Q: A tyrosine on a strand is the only aromatic residue at this site on a bacterial glutaredoxin domain-containing protein. The binder is a helical minibinder of 65 residues.

The target sequence is MNANHELALYYRPTCPFCIKVLDFIDRKSVTIPLIDISLDRDAAATLIEVGGKQQVPCLFIDGKPLYESSDIISWIDEHLCR

The starting design is GGGLSEADREAYRWVFETFRRNPRLGRKVKRLVRRFAEAGDSEAARETRAMLRMVERALRDIAAS

In silico complex, binder last:
């Protein structure tokens, strides 16, 4: 029930840690809005300004950045898969 | 940048195993990266081509081991 949170996963398709998150959500049939920062210049700028660094993967949860693929996966598992 | 660190090699090993298990995801990622890398001379396209070469090298090394 991700309707209770505003979510956006900022990623690059060539990033191994991003692929780890993509694989996890695919395997769990979870749908999260995906933002490819290699294609979306405004999104890349937002990531730097709000997140503080141009690092992916980054899951924005209600506008707040969560970095590190393992932390992102844990959050998704806890809140969207249980 | 430079060559692959040990952490990078382990990450690309995970990628290889993931694509073997989920080939639909692997084909999607490969197509997106190839199209972007071929799109022009932008800094983003150059970075993407460099990353694609690293991924392909890592996958080749893992497949050979």
């Amino acid at each position: 029930m991700n309707a209770n949170h505003e979510l956006a996963l900022y990623y690059r398709p060539t990033c191994p840690f991003c692929i780890k998150v993509l694989d996890f959500i695919d395997r769990k049939s979870v749908t999260i809005p995906l933002i490819d920062i290699s294609l979306d210049r405004d999104a890349a700028a937002t990531l730097i300004e709000v997140g503080g660094k141009q690092q992916v993967p980054c899951l924005f949860i209600d506008g707040k950045p969560l970095y590190e693929s393992s932390d992102i996966i844990s959050w998704i598992d806890e809140h969207l898969c249980r | 940048g430079g060559g692959l660190s040990e952490a990078d090699r382990e990450a690309y090993r995970w990628v290889f195993e993931t694509f073997r298990r989920n080939p639909r995801l692997g084909r999607k990622v490969k197509r997106l990266v190839r199209r972007f890398a071929e799109a022009g001379d932008s800094e983003a396209a150059r970075e993407t081509r460099a990353m694609l070469r690293m991924v392909e090298r890592a996958l080749r090394d893992i497949a050979a081991s």

What kind of evidence is there for how the two interact?

A: All structures and binding effects here are computational predictions, not experimental measurements. Each trial makes one or more swaps in the running best, which is initially the starting design, and is compared with it.

Q: What happens with Y12->H and R21->W, both in the binder's first helix?

A: The pair is predicted to be deleterious, so the starting design stays. One swap shrinks an aromatic ring, and the other trades a positive charge for a bulky indole. Neither design is placed reliably on the target, so contacts cannot explain the result.

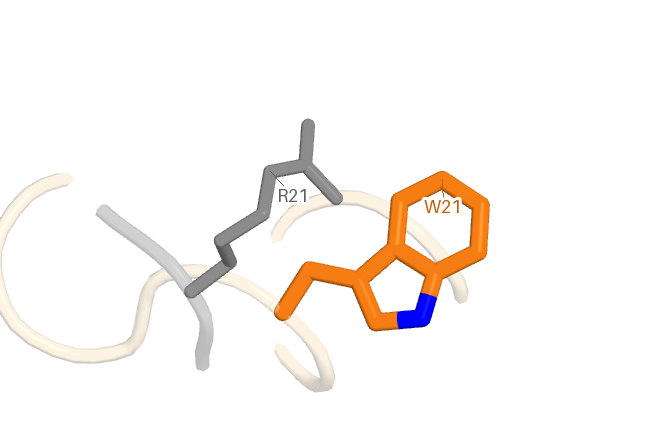
R21->W is shown with the old binder laid onto the new pose, the old side chain gray and the new one orange; target residues, blue in close-ups, are too distant to be drawn here. The close-ups each come from a single predicted structure, whose polar contacts are dashed; the text counts only contacts that most of the models share.

Q: And M51->S, in the third helix?

A: It is predicted to be neutral and is not kept. A long hydrophobic side chain becomes a small polar one, but the binder's placement remains uncertain, so this says little about the position.

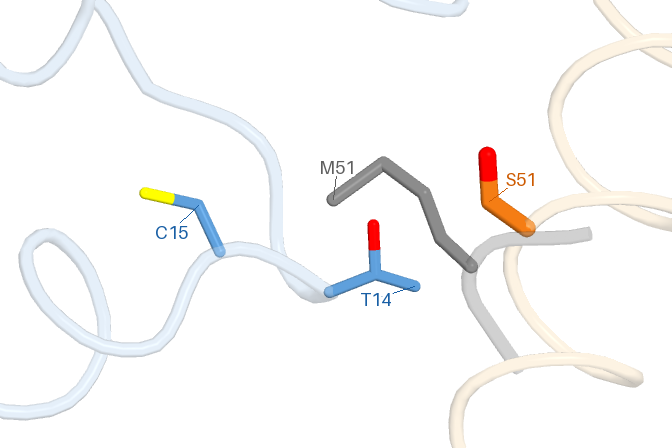
Binder swap M51->S is shown with target T14 and C15.

Q: How does V15->L fare, in the first helix?

A: It comes out behind in the prediction and is dropped. Leucine is longer than valine and branches farther from the backbone, but there is still no dependable model of the complex to show why that matters.

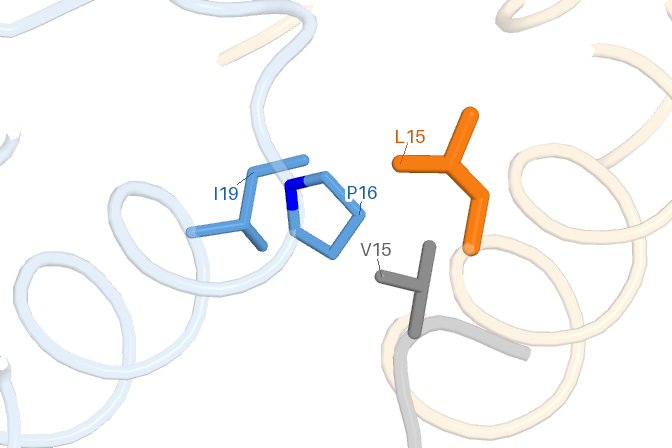
Binder swap V15->L is shown with target P16 and I19.

Q: What about W14->F in the first helix with T48->A in the third?

A: Predicted affinity is much higher, and this becomes the running best. The binder now has a well-defined position, with its F14 against target K20 and its A48 just grazing target T14. Both side chains are smaller, which may let the surfaces meet more closely, and alanine generally suits a helix better than threonine does. Since the swaps arrive together, neither can take the credit alone.

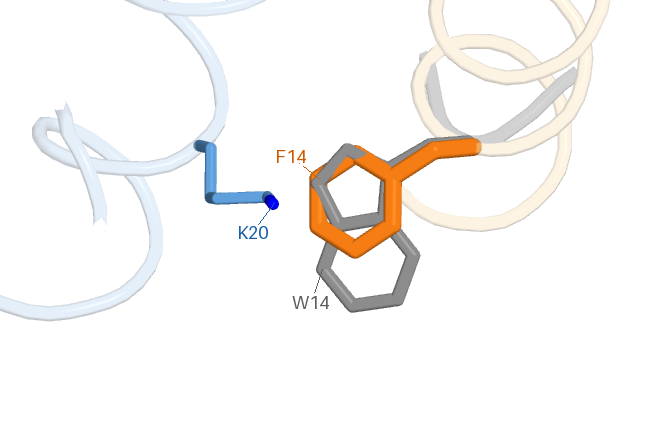
Binder swap W14->F is shown with target K20.

Q: On that design, what do V15->Y and T18->H do?

A: They are strongly disfavored by the calculation and are discarded. Beforehand, binder V15 nestles against target P16 and I19, and binder T18 rests on target D23, so the binder's first helix lies along a target helix. Afterwards, the binder has no reliable placement. The two rings may be too large for the space between the helices, though either could be responsible.

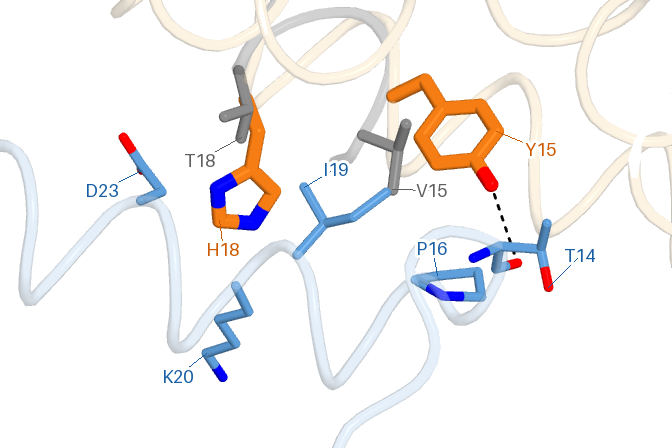
Binder swaps V15->Y and T18->H are shown with target T14, P16, I19, K20 and D23.

Q: How about Y12->F with L32->E, which is in the second helix?

A: Predicted affinity is about the same, so the running best stands. Binder Y12 touches target P16, whereas F12 has no consistent partner. Binder E32 keeps the leucine's contact with target P13 and adds a hydrogen bond to target Y11, the strand tyrosine, but it also sits near the like charge of target D36. Elsewhere, binder M51 loses target I19. These gains and losses may cancel.

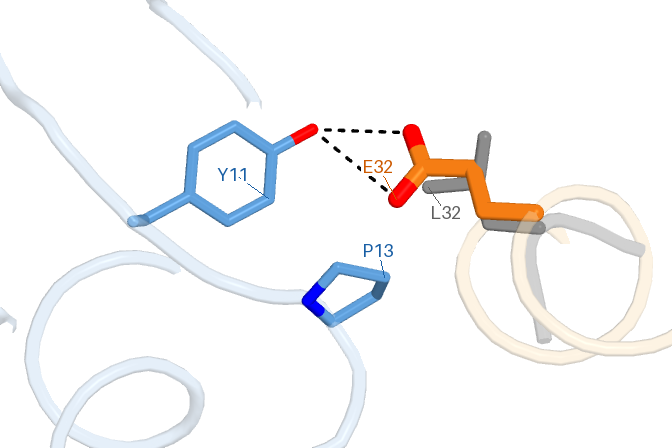
Binder swap L32->E is shown with target Y11 and P13.

Q: What does F36->V do, one turn along the second helix?

A: It is predicted to be beneficial and is carried forward. The binder's phenylalanine lies against target loop residues S38 and L39, and valine keeps both while adding target P13.

Contacts shift elsewhere too. Binder F14 gains target P16 and I19, and binder L32 gains target Y11, while binder A11 and V15 lose target P16 and binder F19 loses target I19. A plausible reading is that the compact side chain lets the whole binder settle differently against the loops.

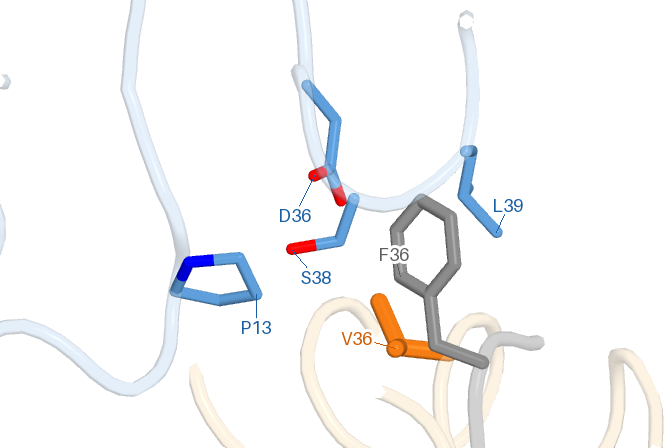
Binder swap F36->V is shown with target P13, D36, S38 and L39, the old binder laid onto the new pose.

Q: What comes of pairing L32->A with M51->S?

A: Predicted affinity is lower, and neither is kept. Binder L32 reaches target Y11 and P13, while alanine reaches only the proline. Binder position 51 touches target T14 as either methionine or serine. Losing the tyrosine contact is a likely cause, but the serine may contribute, since its earlier neutral result comes from a binder with no settled placement.

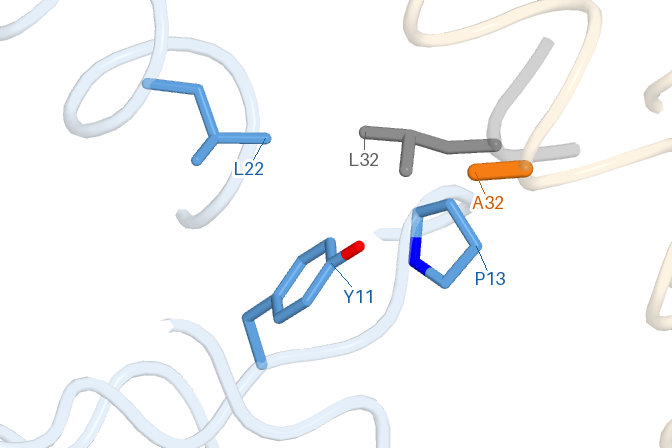
Binder swap L32->A is shown with target Y11, P13 and L22.

Q: And N22->K with R35->M?

A: This pair is predicted to be very harmful and is rejected. Binder N22, in the loop between the first two helices, hydrogen-bonds to target D23 and D26, and binder R35 leans on target L39. The variant no longer docks in a well-defined way. Lysine might seem a natural partner for two aspartates, but it may be unable to reproduce the geometry of asparagine's short amide. The trial cannot separate that from the effect of the methionine.

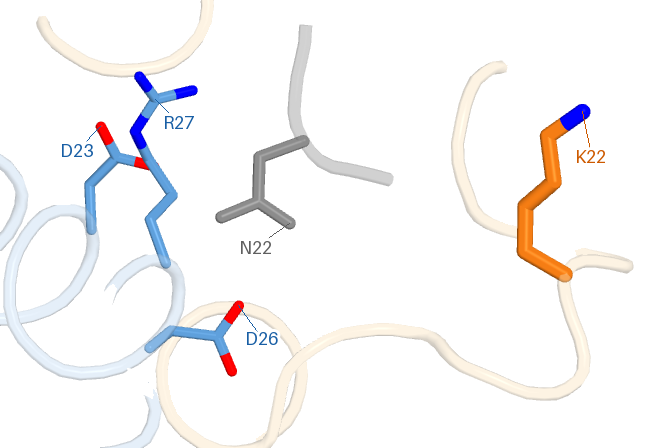
Binder swap N22->K is shown with target D23, D26 and R27, the variant laid onto the earlier design's pose.

Q: What does F14->R do by itself?

A: It is predicted to be harmless, but with no gain the phenylalanine stays. Binder F14 covers target P16 and I19, while arginine makes no lasting contact. Binder V15 picks up both target residues, and binder A11 also meets the proline, so these neighbors appear to compensate.

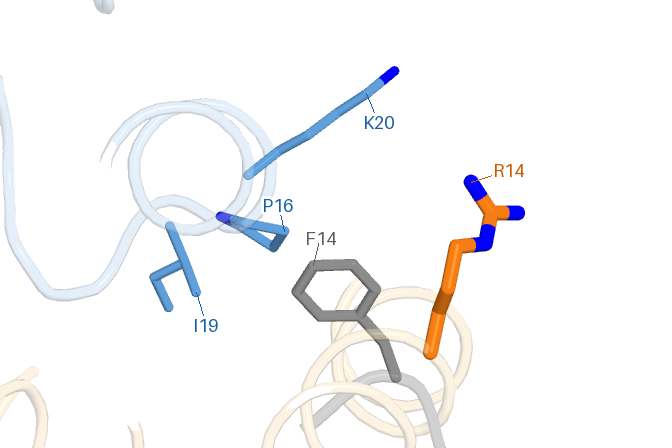
Binder swap F14->R is shown with target P16, I19 and K20.

Q: And F14->N?

A: It comes out level in the prediction and is not adopted. Asparagine also gives up the ring's contacts, and binder V15 again takes over target P16 and I19. With a long charged residue and a short polar one both tolerated, binder position 14 does not seem to need an aromatic ring.

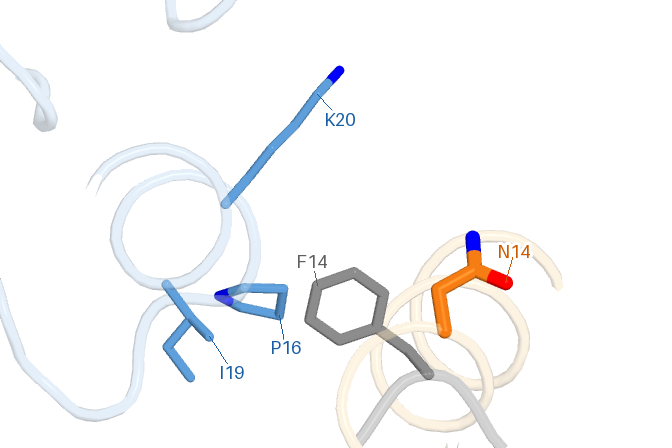
Binder swap F14->N is shown with target P16, I19 and K20.

Q: How do L25->V and V36->M fare, both in the second helix?

A: Together they are predicted to be neutral, leaving the running best unchanged. Binder V25 meets target L22 and D23 just as leucine does. Binder M36 keeps target P13 and S38 but exchanges target L39 for T14. Both positions seem to accept other aliphatic side chains, although opposing effects could be hidden in the pair.

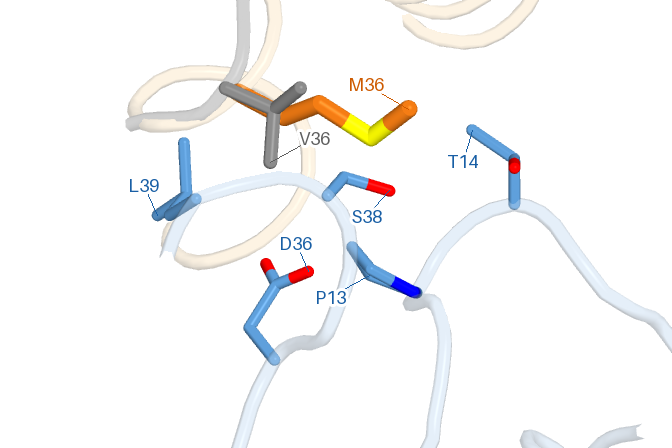
Binder swap V36->M is shown with target P13, T14, D36, S38 and L39.

Q: What about A44->D and E56->D, in the third helix?

A: The calculation disfavors them, and they are dropped. Binder A44 only brushes target S38, while D44 sits against it and forms a salt bridge with target R12. Binder position 56 has no persistent target contact with either side chain. Meanwhile, target P16 and I19 pass from binder F14 to binder V15, with binder A11 also reaching the proline.

These contacts do not explain the loss. Aspartate generally favors helices less than alanine or glutamate does, so a cost to the binder's helix might outweigh the new salt bridge.

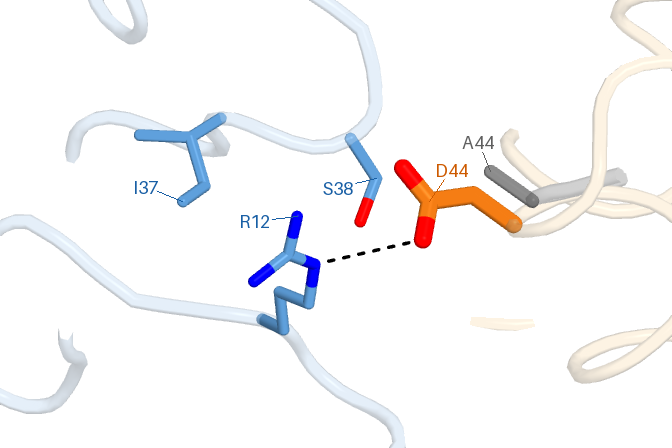
Binder swap A44->D is shown with target R12, I37 and S38.

Q: What happens when L25->M is combined with L32->E?

A: The pair comes out ahead in the prediction, and both swaps enter the running best. Binder M25 keeps target L22 and D23 and extends to target D26. Binder E32 stays against target P13 and replaces leucine's nonpolar contact with target Y11 by a hydrogen bond, again near the negative target D36. Binder A39 gains target L39, while binder V36 loses target P13.

A carboxylate is a good acceptor for a tyrosine hydroxyl, and methionine has a longer reach than leucine, so either could account for the gain.

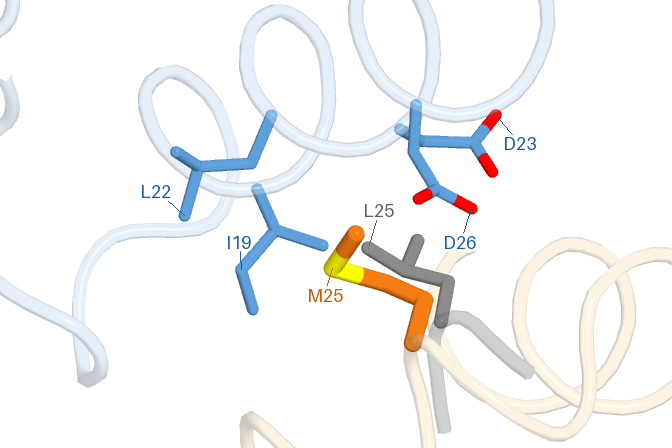
Binder swap L25->M is shown with target I19, L22, D23 and D26.

Q: What if M25->L restores the leucine?

A: Predicted affinity is essentially unchanged, and the methionine stays. Binder L25 holds target L22 and D23 but loses target D26, while binder F19 regains target I19. Methionine's extra reach therefore looks dispensable, which points to binder E32 as the likelier source of the preceding gain. Its benefit may depend on context, given the neutral result when it accompanies Y12->F in a binder that still has F36.

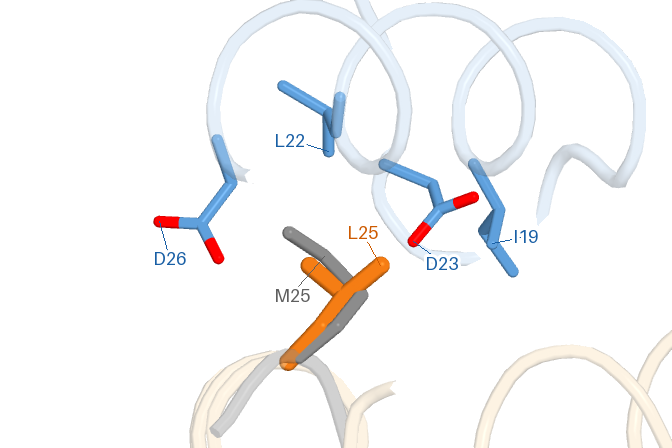
Binder swap M25->L is shown with target I19, L22, D23 and D26.

Q: And R35->P with A39->E, in the second helix?

A: They are predicted to be strongly deleterious and are not kept. The contacts offer no explanation: before and after, binder position 35 skims target L39 and binder position 39 rests against it. Proline lacks a backbone amide hydrogen and may disrupt the helix, while glutamate puts a charge against a hydrophobic side chain. Either or both could matter.

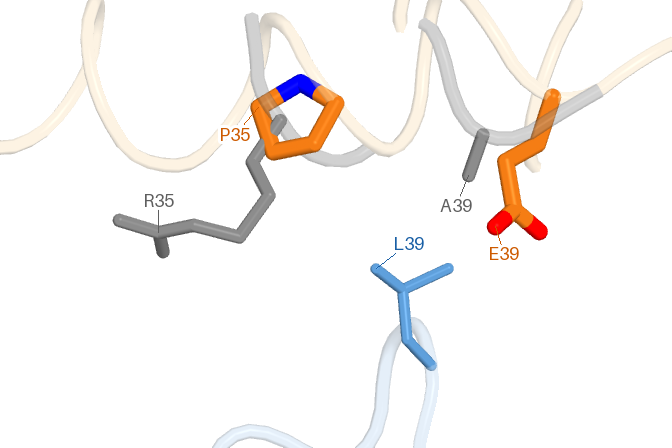
Binder swaps R35->P and A39->E are shown with target L39.

Q: Which design is the best overall?

A: It is the one carrying W14->F, L25->M, L32->E, F36->V and T48->A. Its predicted affinity is much higher than that of the starting design, and its interface is modelled with confidence.

Its sequence is GGGLSEADREAYRFVFETFRRNPRMGRKVKREVRRVAEAGDSEAAREARAMLRMVERALRDIAAS

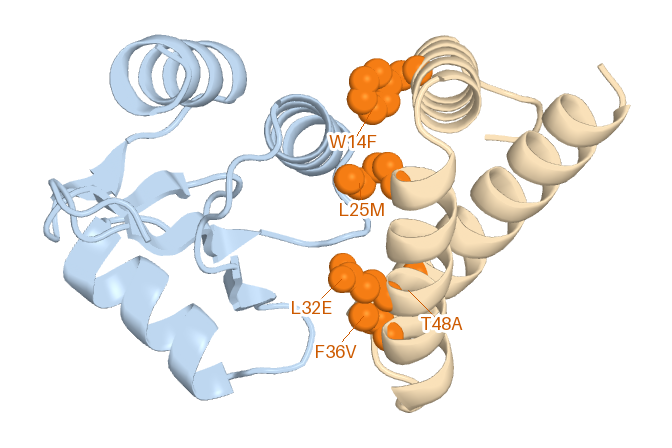
The whole final complex is shown with the target pale blue, the binder pale orange and the side chains that differ from the start as orange spheres.

Q: So what does this target want from a binder?

A: Along the target helix, the predictions favor keeping compact side chains at binder positions 15 and 18. Binder F14 covers target P16, I19 and K20 but is replaceable, and binder V29 also meets target I19. The target's acidic pair takes polar partners: binder N22 hydrogen-bonds to target D23 and D26, and binder R24 forms a salt bridge with the latter. Beside them, methionine or leucine at binder position 25 covers target L22.

At the target's strands and loops, the predictions favor a side chain at binder position 32 long enough to reach target Y11, with glutamate supplying a hydrogen bond despite nearby target D36. They prefer valine to phenylalanine at binder position 36, against target S38 and L39. Binder V33 lies on target P13 and T14, binder M51 on target T14, and binder A39 on target L39. The roles of binder R24, V29 and V33 rest on modelled contacts alone.

The warnings come from paired swaps, so they are less specific. The predictions disfavor rings at binder positions 15 and 18, lysine at 22 with methionine at 35, and shortening both 32 and 51. They also disfavor proline at binder position 35 with glutamate at 39, and aspartates at 44 and 56, even though one of those adds a salt bridge.